# Mutating a nanobody against a bacterial nucleotide pyrophosphohydrolase

Target, a bacterial nucleotide pyrophosphohydrolase: MRRRALHVHDLYDRLNLRLRGRTWTREEFMLGFTGDVGDLAKLVMAAEGAREVPGGRAALEHELADCLWSVLILAHHYGIGLEAAFHRTMDELDAAIGAQLNDADASRPPREDARQEPAP

Starting nanobody (VHH): EVQLVESGGGLVQPGGSLRLSCAASGGISSTPALGWFRQAPGKEREFVAAINWLFGLTAYADSVKGRFTISADNSKNTAYLQMNSLKPEDTAVYYCAKLSSKGPDDWGQGTLVTVSS

Here is the predicted structure of the unmutated complex.
Amino acid sequence: MRRRALHVHDLYDRLNLRLRGRTWTREEFMLGFTGDVGDLAKLVMAAEGAREVPGGRAALEHELADCLWSVLILAHHYGIGLEAAFHRTMDELDAAIGAQLNDADASRPPREDARQEPAP
Amino acid sequence: EVQLVESGGGLVQPGGSLRLSCAASGGISSTPALGWFRQAPGKEREFVAAINWLFGLTAYADSVKGRFTISADNSKNTAYLQMNSLKPEDTAVYYCAKLSSKGPDDWGQGTLVTVSS
Repeated sequence: MRRRALHVHDLYDRLNLRLRGRTWTREEFMLGFTGDVGDLAKLVMAAEGAREVPGGRAALEHELADCLWSVLILAHHYGIGLEAAFHRTMDELDAAIGAQLNDADASRPPREDARQEPAP
Repeated sequence: EVQLVESGGGLVQPGGSLRLSCAASGGISSTPALGWFRQAPGKEREFVAAINWLFGLTAYADSVKGRFTISADNSKNTAYLQMNSLKPEDTAVYYCAKLSSKGPDDWGQGTLVTVSS
């Protein structure tokens, strides 16, 4: 994914240089990406609200891929190994949420008539 | 594809003020990130200001910081550029555009601002 994302980013930089005389700054890129997140939100809201999705399922797939592209490019701009950072973050969340779930269970009063969970 | 229409341009004396409007056909919610650009005669189109009203983020070109303010009114489907302390070098056609991480798109037709005595 990363190599293809960087290739497309280079194409956009070259296009912006030709059309506007400069590339997008990191700040401008991030402002633009927040707009793309807004476009994704509209597609999700339409899909869930029993309204026709503009451009169909293909539009939702495209916008999801586009948002992933922007995250990959941001990671590149800051020299971040995104795969390693993702796995580390998921491990940290797994441990933290697991501890919160154990604390919530320990604080919950037991029901007198519900002593065991059903087996799968 | 959003349709953007700029208005509010005109002739103003140096030191004066104008407010530009950018009306979005699908509503301002259809384009959460908008930018203002300007083009003076014989020059390339340059960035002026941007807003993402969903996250409350703004950015300005150094040449307009402290003088221009970008805002949005979702109830009126309109973004605004308040231009204060105008200078002759602010004379240009002003355009609004939809912003994405790939650059500006869906340009309006523009509105002329002339700052002259």

The site was mostly helical, spanning target residues Tyr12 to Lys42 along with Asp66, Trp69 and Ser70. Numbering runs sequentially along each chain, not by an antibody scheme.

Every structure and binding outcome here was computed, and none was measured. A script chose the mutations, making each mutant from the best design so far, called the baseline.

## 1. N52R

Binder Asn52, in CDR2, had no assignable contacts because the starting nanobody could not be placed reliably on the target. Per the model, N52R probably impaired recognition, and it was dropped. The mutant's placement was also uncertain, so no contact explained the loss.

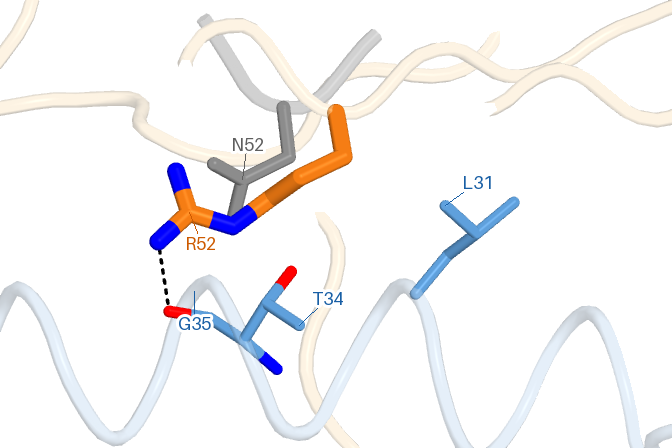
N52R near target Leu31, Thr34 and Gly35, with the old side chain gray, the new one orange and target residues blue. Here and below, any dashes link polar atoms that lie close in one sampled model; the description keeps to bonds found in a majority of the models.

## 2. S101A

Binder Ser101, in CDR3, likewise had no known partners. Predicted affinity stayed about level with S101A, and the baseline stood. The mutant did settle into a defined position, with Ala101 against target Phe29 and Phe33 and its backbone hydrogen-bonded to Asp36.

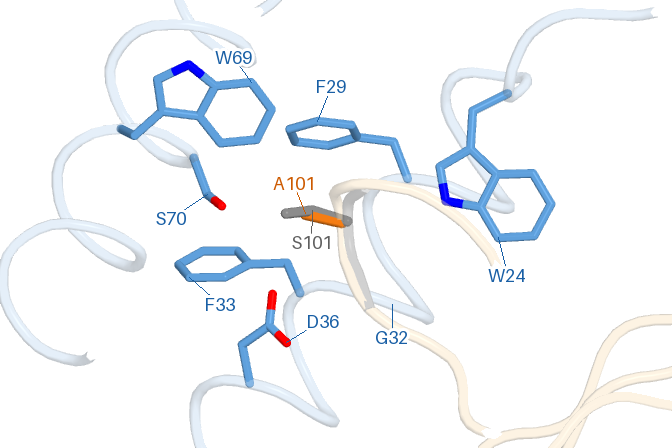
S101A near target Phe29, Phe33 and Asp36.

## 3. A59L

The contacts of binder Ala59, in CDR2, were also undefined. With A59L, the binder was predicted to bind more avidly, and this became the baseline. In a now well-defined complex, Leu59 lay against target Glu27 and Glu28. The longer side chain probably reached the nonpolar stems of these glutamates.

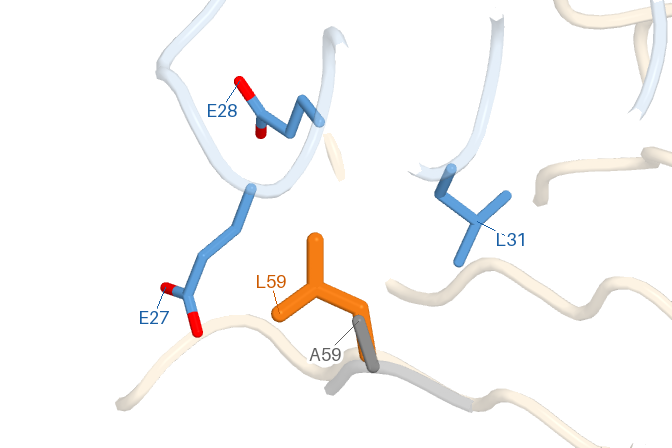
A59L near target Glu27, Glu28 and Leu31.

## 4. L99N

Binder Leu99, in CDR3, rested on target Trp24. L99N left the modelled complex about as stable and was not kept. Asn99 met the same ring, suggesting that this contact did not require a hydrophobic side chain.

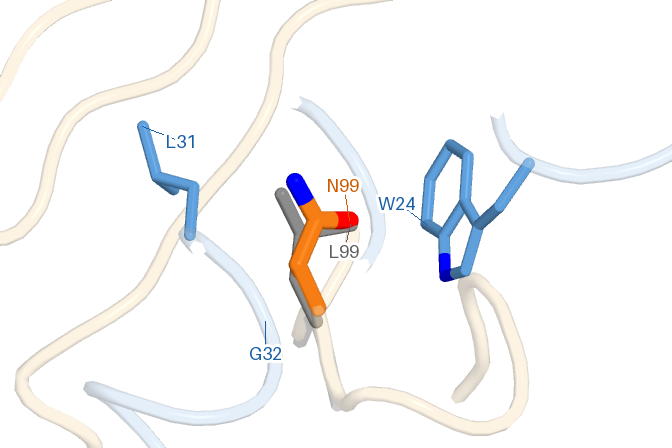
L99N near target Trp24, Leu31 and Gly32.

## 5. N52G and K102F

Binder Asn52 hydrogen-bonded to target Thr34. Binder Lys102, in CDR3, lay against Tyr12 and Trp69, formed a salt bridge with Asp66 and hydrogen-bonded through its backbone to Asn16. With both mutations, predicted binding deteriorated sharply, and the pair was discarded.

The mutant could no longer be placed with confidence. Phenylalanine cannot form the salt bridge and glycine has no side chain to offer Thr34, but this mutant could not separate those effects.

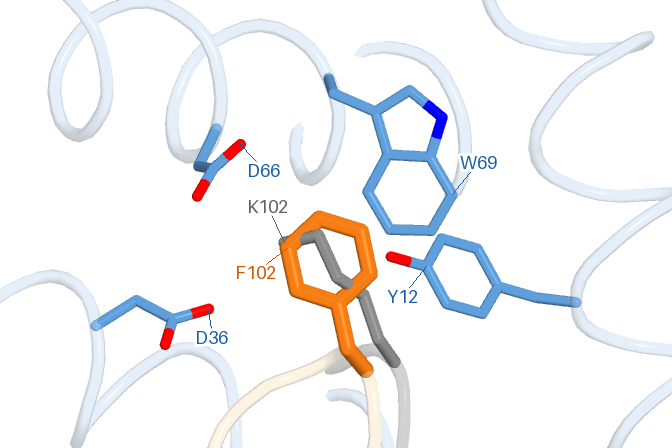
K102F near target Tyr12, Asp66 and Trp69.

## 6. S30A

Binder Ser30, in CDR1, made a backbone hydrogen bond to target Lys42. The model suggested that S30A left recognition intact, and serine stayed. Ala30 made the same bond, which needed no hydroxyl.

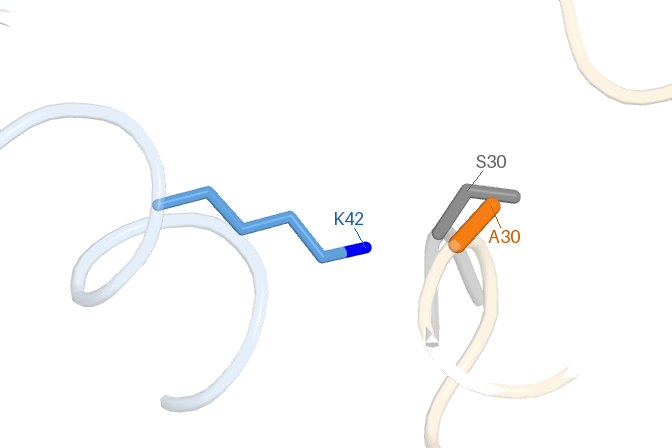
S30A near target Lys42.

## 7. S100R

Binder Ser100, in CDR3, hydrogen-bonded through its backbone to target Trp24. S100R gave roughly the same predicted affinity and was not adopted.

Arg100 kept that bond and formed salt bridges with target Asp36, Glu63 and Asp66. Binder Leu57 and Leu59 gained packing on target Leu31 while Ala50 lost it, and binder Ser101 gained a backbone bond to Gly32. However, binder Lys102 lost its salt bridge to Asp66. The two cations may have competed for one acidic patch.

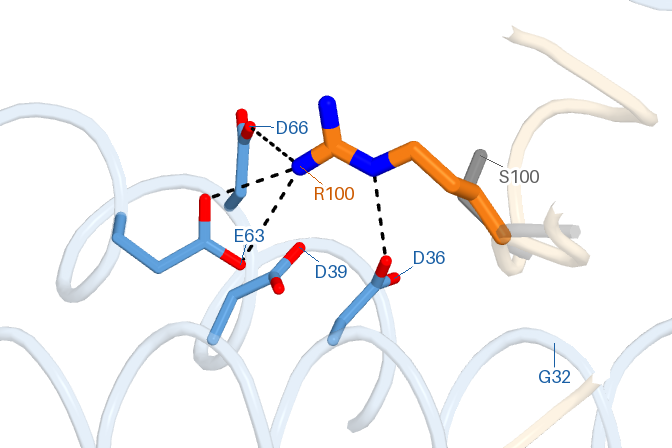
S100R near target Asp36, Glu63 and Asp66.

## 8. P32S and S101F

Binder Pro32, in CDR1, sat over target Gly35 and Gly38. Binder Ser101 nestled against Phe29 and Phe33, hydrogen-bonding to Asp36 and Ser70. With P32S and S101F together, the binder was expected to bind far less avidly, and neither was retained.

No reliable binding geometry remained. Phenylalanine may have overfilled the space around position 101, and losing proline may have loosened CDR1. Either could have contributed.

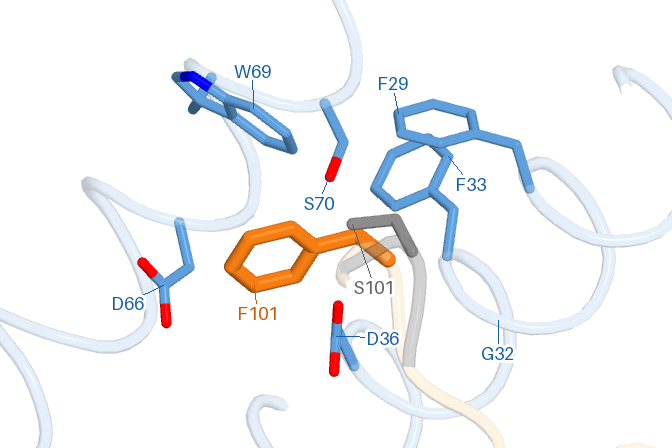
S101F near target Phe29, Phe33, Asp36 and Ser70.

## 9. G103A

Binder Gly103, in CDR3, only grazed target Asn16 and Trp24. G103A stabilized the modelled complex and joined A59L in the baseline.

Ala103 added just a light touch on target Leu15, but binder Ser101 and Lys102 gained backbone hydrogen bonds to Trp24. Alanine allows fewer backbone conformations than glycine, so it may have steadied the loop against that residue.

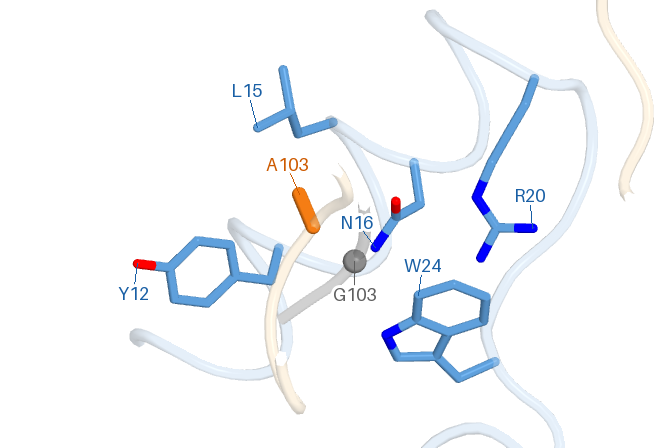
G103A near target Leu15, Asn16 and Trp24.

## 10. S101A

In this baseline, binder Ser101 contacted target Phe29 and Phe33, with backbone hydrogen bonds to Trp24 and Asp36 and side-chain bonds to Asp36 and Ser70. Predicted binding held steady with S101A, so serine remained.

Ala101 kept the packing and backbone bonds but lost those of the hydroxyl, while binder Glu44 picked up contact with target Arg20. A small side chain seemed to matter more here than a polar one.

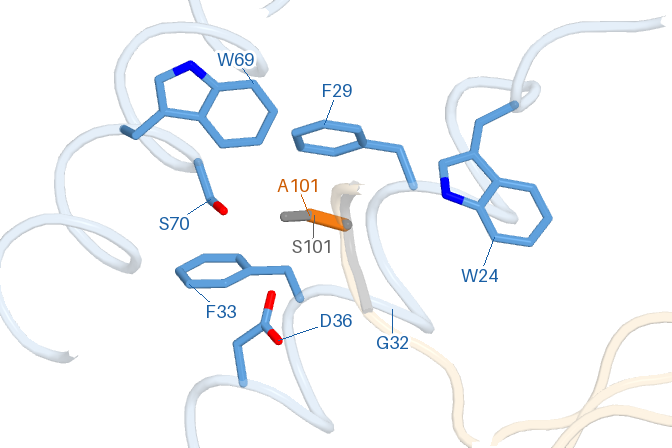
S101A near target Trp24, Phe29, Phe33, Asp36 and Ser70.

## 11. S100Y

Binder Ser100 still had only its backbone bond to target Trp24. According to the model, S100Y probably weakened recognition, and it was set aside.

Tyr100 kept that bond, lay along target Gly35, Asp36 and Asp39, and hydrogen-bonded to Asp39. As with arginine, binder Leu57 gained and Ala50 lost contact with Leu31, and Ser101 bonded to Gly32. Binder Lys102 lost its backbone bond to Trp24. Both large residues apparently shifted the interface, but tyrosine brought no positive charge to compensate among the aspartates.

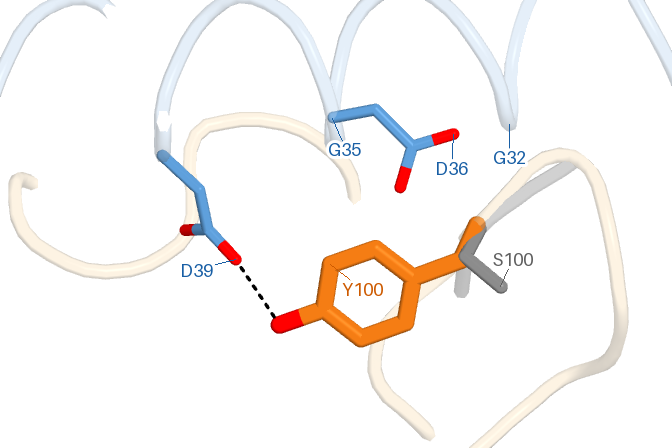
S100Y near target Gly35, Asp36 and Asp39.

## 12. N52S

Binder Asn52 hydrogen-bonded to target Thr34. N52S gave a gain in predicted affinity and was carried forward with A59L and G103A. Ser52 preserved the bond and also packed against target Leu31. The shorter side chain probably fitted closer to the helix, consistent with the poor showing of arginine.

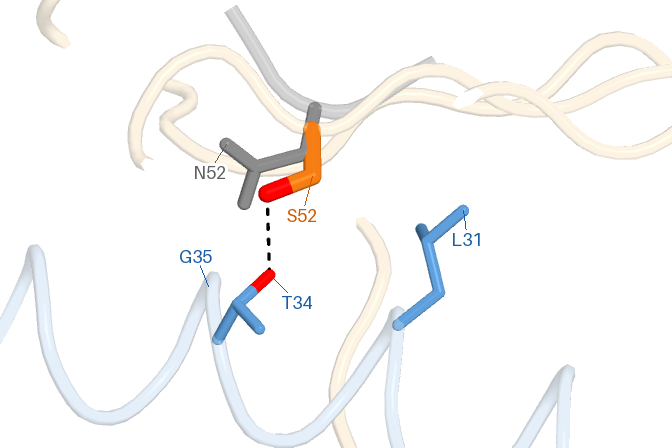
N52S near target Leu31, Thr34 and Gly35.

## 13. L54F

Binder Leu54, in CDR2, brushed target Thr34, Val37 and Gly38. With L54F, the binder was predicted to bind much as before, and leucine stayed. Phe54 settled onto Gly38, but binder Ser29 lost a backbone hydrogen bond to target Lys42, perhaps cancelling any benefit.

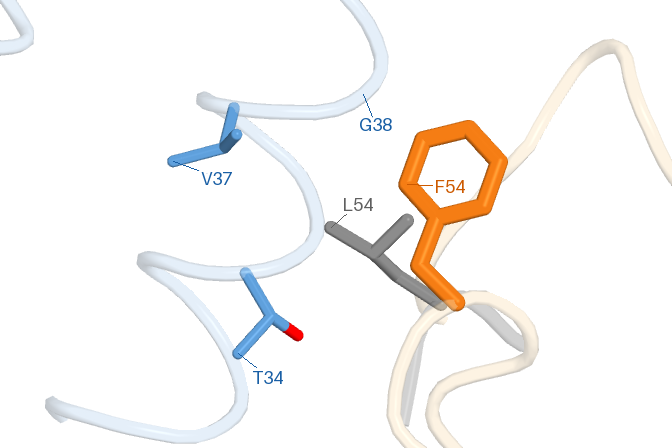
L54F near target Thr34, Val37 and Gly38.

## 14. S52G

Binder Ser52 touched target Leu31 and hydrogen-bonded to Thr34. S52G left the computed stability of the complex about the same and was not kept.

Gly52 made only faint contact with either residue, so serine's advantage over asparagine probably came from size more than hydrogen bonding. The result also cast suspicion on K102F in mutant 5, although that baseline differed.

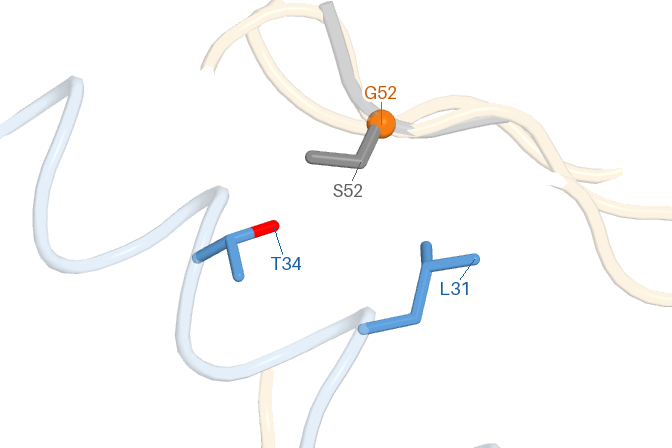
S52G near target Leu31 and Thr34.

## 15. S101Y

Binder Ser101 remained against target Phe29 and Phe33, hydrogen-bonded to Trp24, Asp36 and Ser70. With S101Y, predicted binding fell far below the baseline, and the mutation was rejected.

The model found no dependable placement. Since alanine was tolerated, crowding by the ring was a likelier cause than loss of serine's hydrogen bonds. The same crowding could account for the mutant carrying S101F.

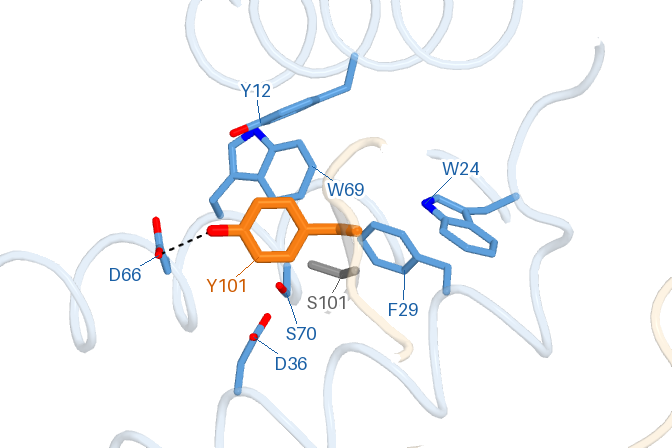
S101Y near target Phe29, Asp36, Trp69 and Ser70.

## 16. S30D and A103K

Binder Ser30 now only skimmed target Asp39 and Lys42, and binder Ala103 lightly touched Tyr12, Leu15, Asn16 and Trp24. Per the model, S30D and A103K together probably enhanced recognition, and both entered the baseline.

Asp30 formed a salt bridge with target Lys42, and Lys103 packed on Leu15, presumably through its aliphatic stem. Binder Lys102 lost its backbone bond to Trp24. Charge pairing, added packing or both could explain the gain, since neither mutation was tried alone.

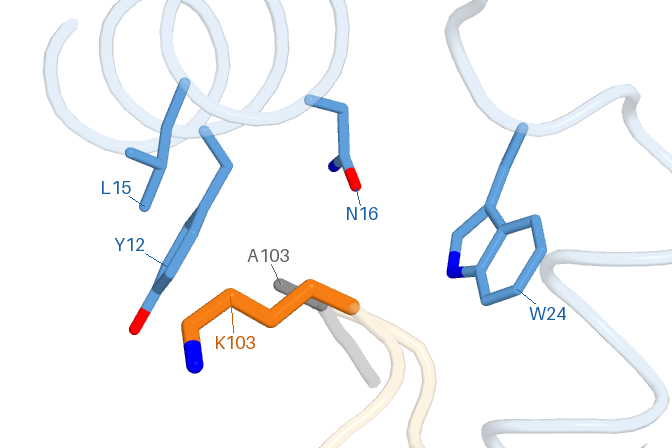
A103K near target Tyr12, Leu15, Asn16 and Trp24.

## The final design and what the target favors

Mutant 16 was the best overall, carrying S30D, N52S, A59L and G103K relative to the start. Its predicted binding was far better than that of the starting nanobody, and its interface was modelled with confidence.

Final nanobody: EVQLVESGGGLVQPGGSLRLSCAASGGISDTPALGWFRQAPGKEREFVAAISWLFGLTLYADSVKGRFTISADNSKNTAYLQMNSLKPEDTAVYYCAKLSSKKPDDWGQGTLVTVSS

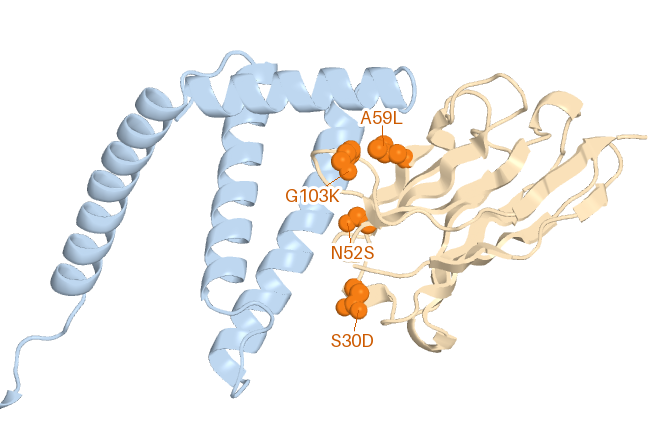
The final complex, with the target pale blue, the binder pale orange and side chains that differ from the start as orange spheres.

The predictions placed CDR3 at the center of the interface. Binder residues 99 to 101 and Pro104 gathered around target Trp24, joined by framework Phe37, while Lys98 paired with target Asp39. The predictions favored serine or alanine at binder position 101, beside target Phe29 and Phe33. They also supported keeping Lys102, which combined packing on Tyr12 and Trp69 with a salt bridge to Asp66, and preferred alanine to glycine at 103.

In CDR2, they favored serine or glycine at 52, facing target Leu31 and Thr34, and leucine at 59 to reach Glu27, Glu28 and Leu31. In CDR1, Pro32 covered target Gly35 and Gly38. Asp30 opposite target Lys42 and Lys103 against Leu15 were favored as a pair.

The predictions argued against aromatic residues at binder positions 100 and 101 and arginine at 52, and less certainly against replacing Lys102. New contacts brought no predicted gain at 54 or 100, where existing ones were lost in exchange.